# Antibody variants against a Pseudomonas adhesin

The target is an adhesin from an unclassified Pseudomonas.

Target sequence: MTGQLTSLRKNFDVKNTNGGISARLNAEPYLSNGRPSDNIALIVTFNRKRLTVDAEQVISELDGRLGKRVGLEVAAADIPDGYQPGDYFGSVHMIFEALAP

Starting antibody Fv, numbered sequentially along each chain: VH: DVQLQESGPSLVKPSQTLSLTCSVTGDSITSDYWSWIRKFPGNRLEYMGFVLYDGSAFYNPSLKSRISITRDTSKNQYYLDLNSVTTEDTATYYCANDDLDYWGQGTLVTVSA VL: DIVLTQSPATLSVTPGNSVSLSCRASQSIDKDLHWYQQKSHESPRLLIKYATTLESGIPSRFSGSGSGTDFTLSINSVETEDFGMYFCQQDYMRPETFGGGTKLEIK

A model of the two together, with the target as the first chain:
């Protein structure tokens, strides 16, 4: 039985007249229903790049200077046996840095 | 330049699995998201789903559990499997990047006994 | 799912005249609306992204406007190469959806 990923998407206008933009997660994100064994990992992507706790350039210097509209997507990771019932909560903490020349 | 090309059978019988391949040249498939779209007779377009560079996939709920999109990074290809087809699955199938600015030429698949 | 309603279904025009094609969304989609052209036996071609941004290589006679729920594709001084199908598409929310299309044909 295949699990189907559910995602939330939001598009943003981004610009950095001085250069590119880097991004990272503060911590690995997840949804919790109060039972750690039921935690659902979250996959976070920005400008088609999966974010991790390690900083990565997500907007090139050229795109930053010109401005670009890019997507942020947050999706639940697939779980082979499906998700356990419950009310799930979580937060995603992202850190963006405008890069200097 | 990025180029995409669909390949696979043009005729599939009802209840069988429709299987298509998209070959990508000019870029690595690990650098983007890769999608399948189909166009029915009568010009209705339907976004089917995509696969991430890490192999995770997202599917249009309208296709429920009939669809599978996978990839093979060593061949620079990604794939569509659509199970239990009916004549209503007759369409032109396109592969594309997820921004939908690079498209393959499309391949007509007819589902007929 | 977000429904995109395109009008008119068919638009007949004499080359040299200007036209506007409408796309309406069933809910606000901000400016996350894109326009495609598809000629017979060809794959779709992106014209306008994010309502107003002209894709590289697309003639300046094409322009887009709108936000929220009402969007317009305008073609100033239609040329014979412009005849074909035009689709709008949203990527505000998964699954992405397309409008039903407008056929632009010679009068």
């Amino acid at each position: 039985m295949t699990g189907q990923l559910t995602s939330l998407r939001k598009n943003f206008d981004v610009k950095n007249t001085n250069g590119g933009i880097s991004a990272r997660l503060n911590a690995e994100p997840y949804l919790s229903n109060g039972r750690p064994s039921d935690n659902i990992a979250l996959i976070v992507t920005f400008n088609r790049k999966r974010l991790t706790v390690d900083a990565e350039q997500v907007i090139s210097e050229l795109d930053g200077r010109l401005g670009k509209r890019v997507g942020l997507e947050v999706a639940a990771a697939d779980i082979p046996d499906g998700y356990q019932p419950g009310d799930y909560f979580g937060s995603v903490h992202m850190i963006f840095e405008a890069l200097a020349p | 330049d990025v180029q995409l090309q669909e390949s696979g059978p043009s005729l599939v019988k009802p209840s069988q699995t429709l299987s298509l391949t998209c070959s990508v040249t000019g870029d690595s498939i690990t650098s983007d998201y890769w999608s399948w779209i189909r166009k029915f007779p009568g010009n209705r377009l339907e976004y089917m789903g995509f696969v991430l560079y890490d192999g995770s996939a997202f599917y249009n709920p309208s296709l429920k559990s009939r669809i599978s999109i996978t990839r093979d990074t060593s061949k620079n290809q990604y794939y569509l499997d659509l199970n239990s087809v009916t004549t209503e699955d007759t369409a032109t199938y396109y592969c594309a990047n997820d921004d939908l600015d690079y498209w393959g030429q499309g391949t007509l698949v007819t589902v007929s006994a | 799912d977000i429904v995109l309603t395109q009008s008119p279904a068919t638009l007949s025009v004499t080359p040299g005249n200007s036209v506007s094609l409408s796309c309406r969304a069933s809910q606000s989609i901000d400016k996350d609306l894109h326009w495609y052209q598809q000629k017979s036996h060809e794959s779709p071609r992106l014209l306008i992204k994010y309502a107003t941004t002209l894709e590289s290589g697309i003639p300046s006679r094409f322009s887009g406007s709108g936000s929220g729920t009402d969007f317009t594709l305008s073609i100033n001084s239609v040329e014979t190469e412009d005849f074909g199908m035009y689709f709008c598409q949203q990527d505000y929310m998964r699954p992405e959806t397309f409008g039903g299309g407008t056929k632009l044909e010679i009068k």

All structures and binding changes described here are computed predictions, not experimental observations.

## Light p.Tyr92Arg

The CDR-L3 swap p.Tyr92Arg ranks lower than the starting design, our first reference. Light Tyr92 only grazes target Arg9 and Lys10, and the mutant cannot be placed reliably on the target. Adding a positive charge beside these basic residues plausibly causes repulsion.

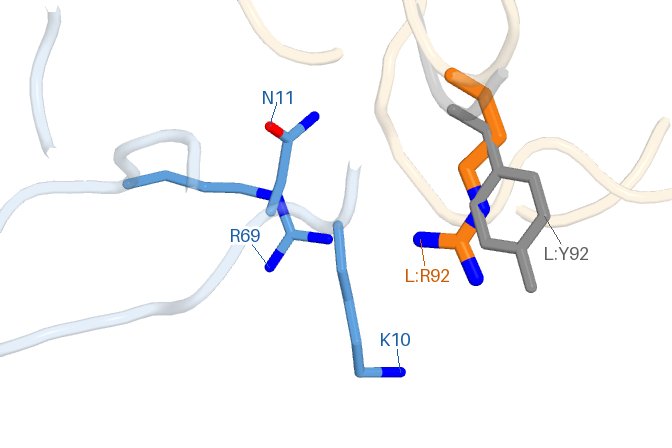
Light p.Tyr92Arg with target Lys10, Asn11 and Arg69, showing the old side chain in gray, the new one in orange and the target's residues in blue. Here and below, any dashes link polar atoms that lie close in one sampled model; the text follows the consensus of the predictions, so the two can differ.

## Heavy p.Asp99Arg

In CDR-H3, p.Asp99Arg is predicted to diminish binding. Heavy Asp99 lies against target Arg48 and forms a salt bridge with it, whereas the mutant's binding geometry is uncertain. Reversing the charge probably turns attraction into repulsion, and the aspartate stays.

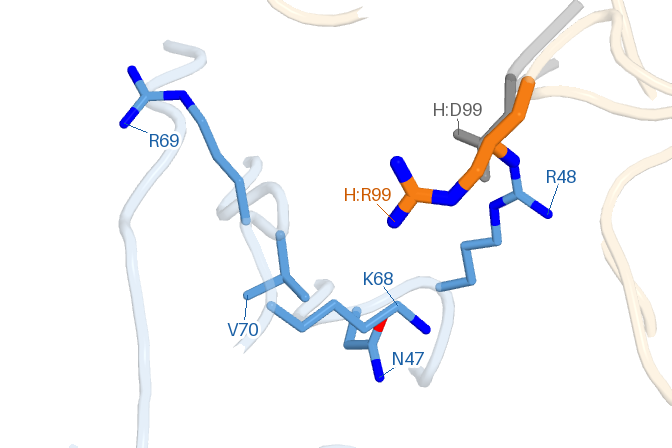
Heavy p.Asp99Arg with target Asn47, Arg48 and Arg69.

## Heavy p.Tyr33Trp, p.Ser56Leu and p.Asp99Glu

Together, heavy p.Tyr33Trp, p.Ser56Leu and p.Asp99Glu are favored by the calculation. In CDR-H1, Trp33 still rests against target Thr45 and Arg48, trading the tyrosine's hydrogen bond to Thr45 for one to the Arg48 backbone. In CDR-H2, Leu56 reaches target Ile43, where serine had no lasting contact. Heavy Glu99 preserves the salt bridge to target Arg48.

Added nonpolar contact may outweigh the loss of salt bridges from heavy Asp32 to target Arg48 and heavy Asp98 to target Arg9, though no single swap can be credited. This mutant becomes the reference.

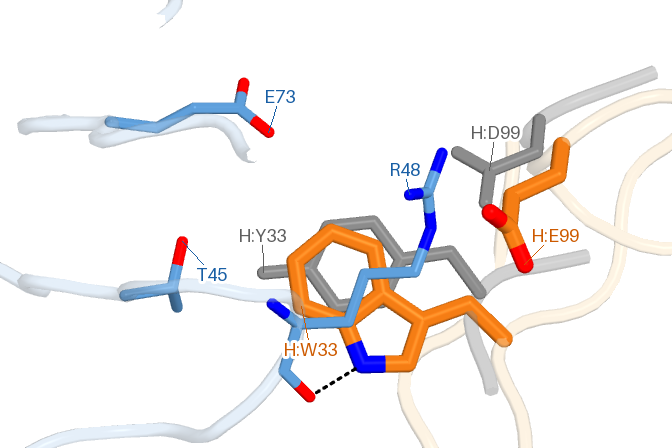
Heavy p.Tyr33Trp and p.Asp99Glu with target Thr45, Arg48 and Glu73.

## Light p.Arg94Gln

With p.Arg94Gln in CDR-L3, the antibody is predicted to bind much more weakly. Light Arg94 sits near the like charge of target Arg9 but forms a salt bridge with target Glu73. The neutral glutamine yields no dependable model of the complex, suggesting that the bridge is worth more than the repulsion costs.

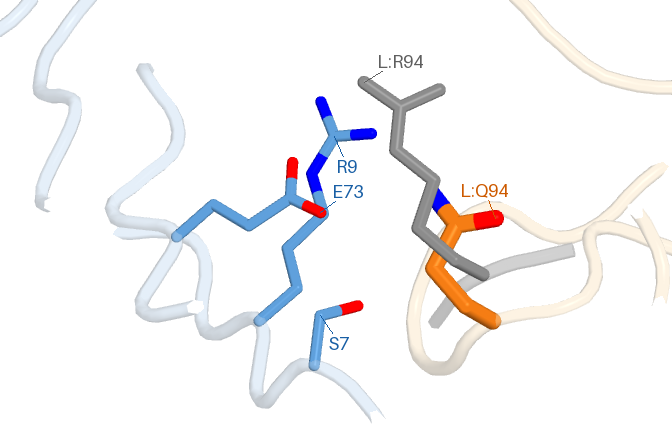
Light p.Arg94Gln with target Ser7, Arg9 and Glu73.

## Light p.Asp32Trp

The CDR-L1 mutant p.Asp32Trp is far inferior by the score. Light Asp32 nestles against target Asn11, hydrogen-bonds to it and pairs with the charge of target Arg69. Tryptophan leaves the docking unresolved, probably because a bulky, neutral ring cannot replace a compact carboxylate here.

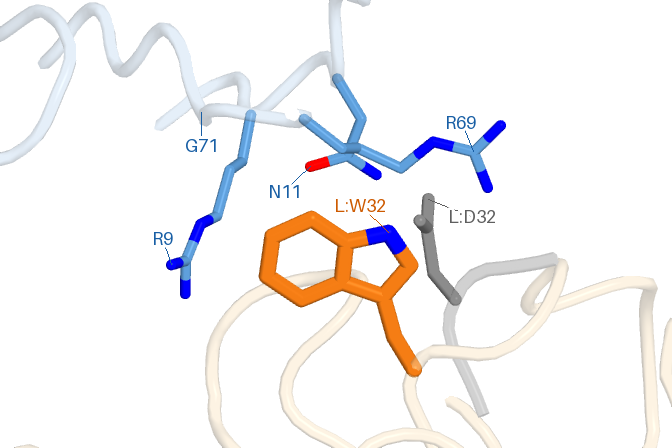
Light p.Asp32Trp with target Arg9, Asn11 and Arg69.

## Light p.Asp30Trp

Also in CDR-L1, p.Asp30Trp is disfavored by the calculation. In the reference, light Asp30 only brushes target Lys10 and Arg69, and tryptophan merely skims Lys10. These faint contacts explain little, but an acid can attract nearby basic residues without close contact, and the ring finds no substantial surface in return.

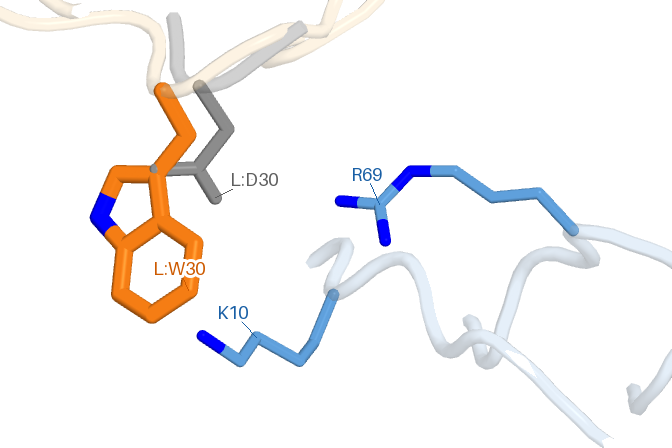
Light p.Asp30Trp with target Lys10 and Arg69.

## Heavy p.Leu52Gln with light p.Asp32Tyr and p.Tyr92Asp

Combining heavy p.Leu52Gln with light p.Asp32Tyr and p.Tyr92Asp ranks far lower. Heavy Leu52, in CDR-H2, has only marginal contact with target Thr45, as does light Tyr92 with target Arg9 and Asn11. The mutant has no trustworthy placement. Losing the bonds from light Asp32 to target Asn11 and Arg69 is the likeliest cause, but this combination cannot separate the effects.

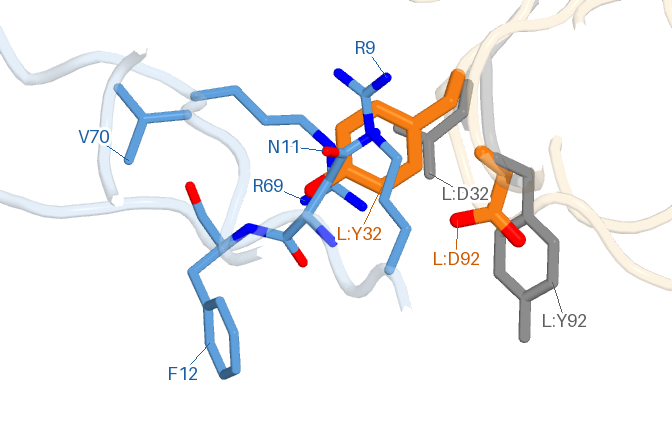
Light p.Asp32Tyr and p.Tyr92Asp, laid onto the reference's pose, with target Arg9, Asn11 and Arg69.

## Heavy p.Tyr53Thr and p.Ala57Ile with light p.Tyr50Trp

Heavy p.Tyr53Thr and p.Ala57Ile, together with light p.Tyr50Trp, are predicted to boost binding. In CDR-H2, Thr53 gives up the tyrosine's contact with target Lys49 and its hydrogen bond to the target Arg50 backbone. Heavy Ile57 makes a backbone-to-backbone hydrogen bond with target Leu5, where alanine had no steady contact. In CDR-L2, Trp50 loses the tyrosine's hydrogen bond to the target Arg69 backbone but spreads across both Arg69 and Asn11.

Elsewhere, heavy Phe58 leaves target Ala75, light Asp91 loses its salt bridge to target Arg9, and light Arg94 nears the like charge of target Arg48. The broader ring may help offset these costs, although its share is unknown. All three swaps enter the reference.

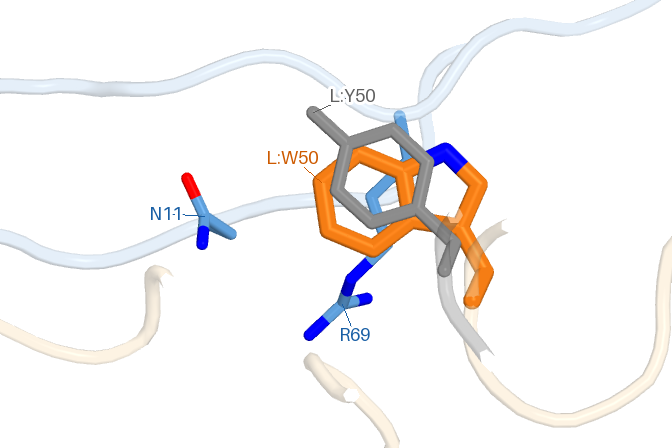
Light p.Tyr50Trp with target Asn11 and Arg69.

## Heavy p.Phe50Tyr and p.Asp98Thr with light p.Asp30Gly

The calculation strongly disfavors the set of heavy p.Phe50Tyr, heavy p.Asp98Thr and light p.Asp30Gly. In the reference, heavy Phe50 of CDR-H2 touches target Leu5, heavy Asp98 of CDR-H3 forms a salt bridge with target Arg48, and light Asp30 forms one with target Lys10. No convincing complex emerges for the mutant. Removing acids from this basic surface may be responsible, as may adding a hydroxyl beside the leucine.

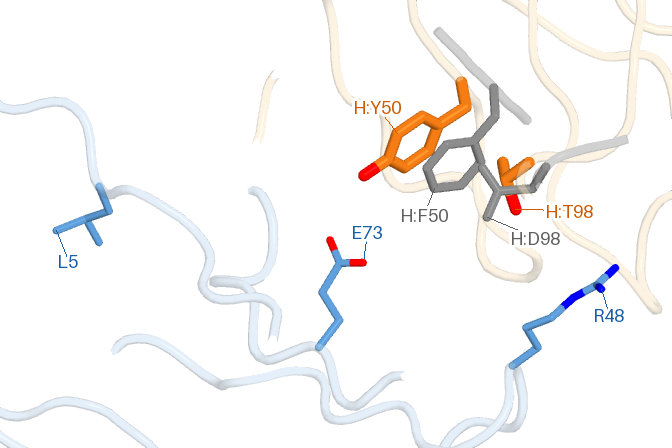
Heavy p.Asp98Thr and p.Phe50Tyr with target Leu5, Arg48 and Glu73.

## Light p.Asp91Val

On its own, p.Asp91Val in CDR-L3 is superior by the score. Light position 91 hydrogen-bonds to target Arg9 and Asn11 through its backbone, and valine keeps those bonds. Heavy Phe58 regains target Ala75, while heavy Asp98 lies less closely against target Arg48.

The aspartate had already lost its salt bridge, so valine may spare the cost of stripping water from an unpaired charge. This mutant is the new reference.

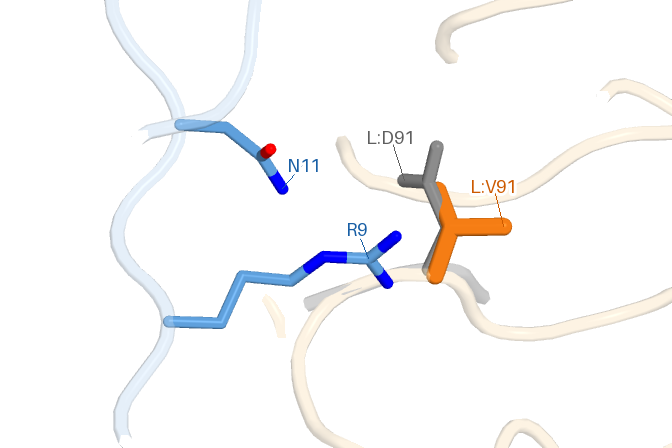
Light p.Asp91Val with target Arg9 and Asn11.

## Heavy p.Trp33Tyr and p.Leu56Ser with light p.Val91Asp

Restoring starting residues through heavy p.Trp33Tyr, heavy p.Leu56Ser and light p.Val91Asp is predicted to diminish binding sharply. Heavy Tyr33 still meets target Thr45 and Arg48, but heavy Ser56 loses target Ile43 and only grazes Arg50. Light Asp91 keeps its backbone bond to target Asn11 but not to Arg9.

The antibody shifts, parting heavy Phe58 from target Ala75 and heavy Asp98 from target Arg48. New salt bridges, from heavy Asp32 to target Arg48 and light Asp30 to target Arg69, evidently do not compensate. Only position 91 has been tested alone, so the heavy swaps' contributions remain uncertain.

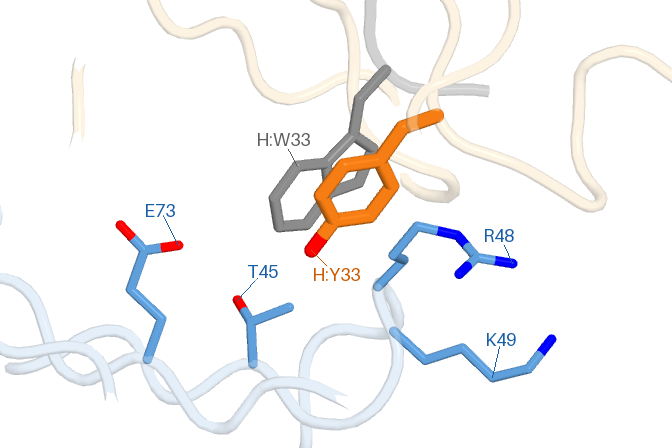
Heavy p.Trp33Tyr with target Thr45, Arg48, Lys49 and Glu73.

## Heavy p.Ile57Arg

The CDR-H2 mutant p.Ile57Arg ranks about level with the reference. Neither residue holds a steady target contact in these models, so the earlier backbone bond to target Leu5 appears not to persist. Light Arg94 settles against target Arg9 without evident benefit. Heavy position 57 seems tolerant, and isoleucine stays.

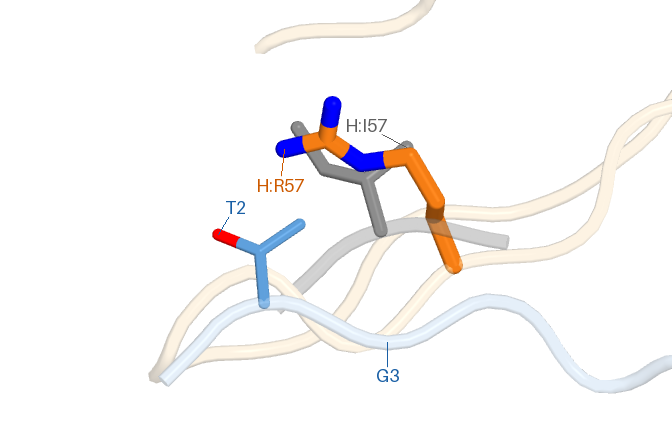
Heavy p.Ile57Arg with target Thr2 and Gly3.

## Light p.Asp32Tyr

Tested alone, light p.Asp32Tyr is predicted to bind far more weakly. The aspartate again engages target Asn11 and Arg69, while tyrosine leaves the antibody's position in doubt. This swap could therefore account for the earlier combination containing it. Both aromatics tried here add bulk and remove charge, so either effect may be to blame.

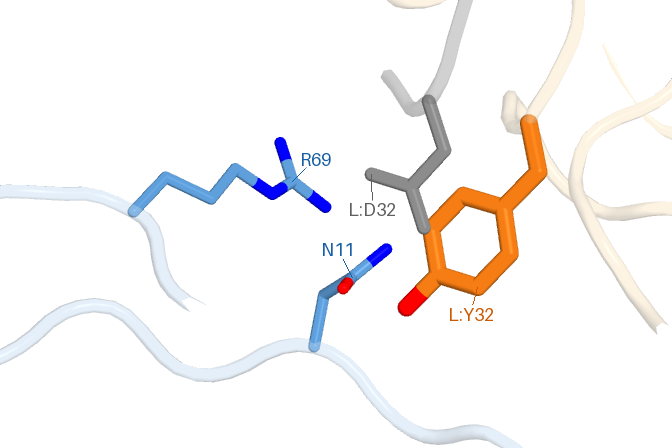
Light p.Asp32Tyr with target Asn11 and Arg69.

## Heavy p.Leu56Tyr and p.Phe58Val with light p.Val91Ile

A mutant carrying heavy p.Leu56Tyr, heavy p.Phe58Val and light p.Val91Ile ranks lower. Heavy Tyr56 keeps target Ile43, extends over Met1, Thr2 and Gly3, and hydrogen-bonds to the Gly3 backbone. In CDR-H2, Val58 touches target Leu5 instead of Ala75, while light Ile91 retains valine's backbone bonds. Heavy Asp32 and Asp98 also gain contact with target Arg48.

These richer contacts do not explain the result. Losing the phenylalanine ring may be costly, or the target's chain end may be too flexible to offer much grip.

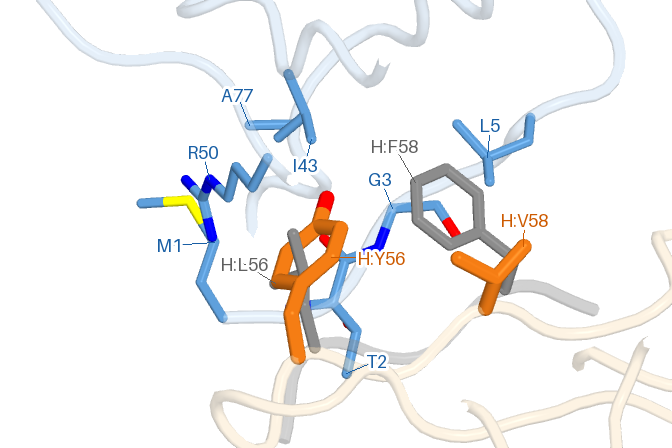
Heavy p.Leu56Tyr and p.Phe58Val with target Met1, Thr2, Gly3, Leu5 and Ile43.

## Heavy p.Phe58Ile and p.Glu99Gln with light p.Arg94Tyr

Heavy p.Phe58Ile and p.Glu99Gln, joined by light p.Arg94Tyr, prove far inferior by the score. Heavy Ile58 makes only glancing contact where phenylalanine covered target Ala75. Heavy Gln99 stays against target Arg48 but loses the salt bridge, although heavy Asp32 gains one there. Light Tyr94 gives up target Glu73 and just brushes Ser7. That loss echoes p.Arg94Gln, though any of these swaps could contribute.

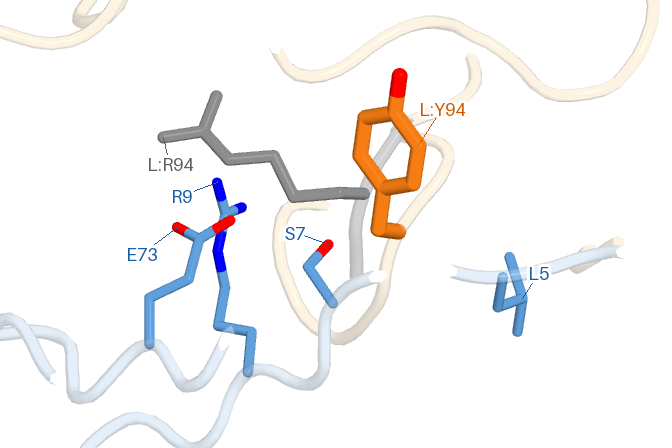
Light p.Arg94Tyr with target Ser7, Arg9 and Glu73.

## What the predictions favor against this adhesin

The best design is the reference established by light p.Asp91Val. It also carries heavy p.Tyr33Trp, p.Tyr53Thr, p.Ser56Leu, p.Ala57Ile and p.Asp99Glu, plus light p.Tyr50Trp. It ranks far higher than the starting antibody, and its interface is modelled with confidence.

Final sequence: VH: DVQLQESGPSLVKPSQTLSLTCSVTGDSITSDWWSWIRKFPGNRLEYMGFVLTDGLIFYNPSLKSRISITRDTSKNQYYLDLNSVTTEDTATYYCANDELDYWGQGTLVTVSA VL: DIVLTQSPATLSVTPGNSVSLSCRASQSIDKDLHWYQQKSHESPRLLIKWATTLESGIPSRFSGSGSGTDFTLSINSVETEDFGMYFCQQVYMRPETFGGGTKLEIK

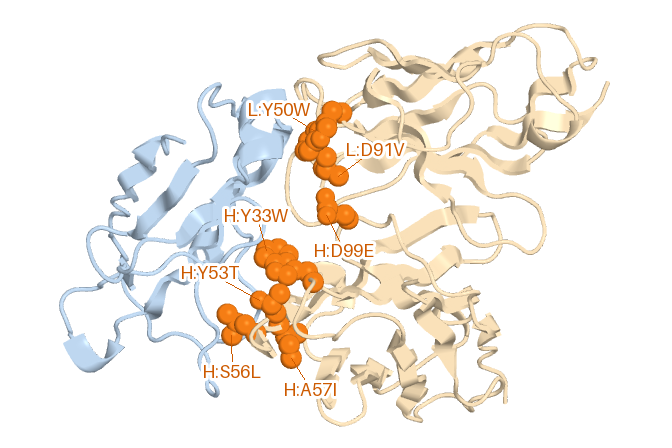
The whole final complex, with the target in pale blue, the antibody in pale orange and side chains that differ from the start as orange spheres.

The predictions favor acids that meet this largely basic surface. Single swaps support light Asp32 at target Asn11 and Arg69, light Asp30 near target Lys10, and an acid at heavy 99 facing target Arg48. Heavy Asp98 also pairs with target Arg48, heavy Asp54 with target Arg50, and light Glu96 with target Arg9. Positive charge fits where it finds an acid, as light Arg94 does with target Glu73 and the untested light Lys31 with target Asp13.

Around these pairs, the favored design places broad rings and nonpolar side chains: heavy Trp33 on target Thr45 and Arg48, light Trp50 on target Asn11 and Arg69, heavy Leu56 on target Ile43, and heavy Phe58 on target Ala75. These were only varied in combinations, so their individual value is less certain. At light 91, where the backbone makes the bonds, valine is preferred to an unpaired acid.

The calculations argue against arginine at light 92 or heavy 99, aromatics in place of light Asp30 or Asp32, and neutral replacements for light Arg94.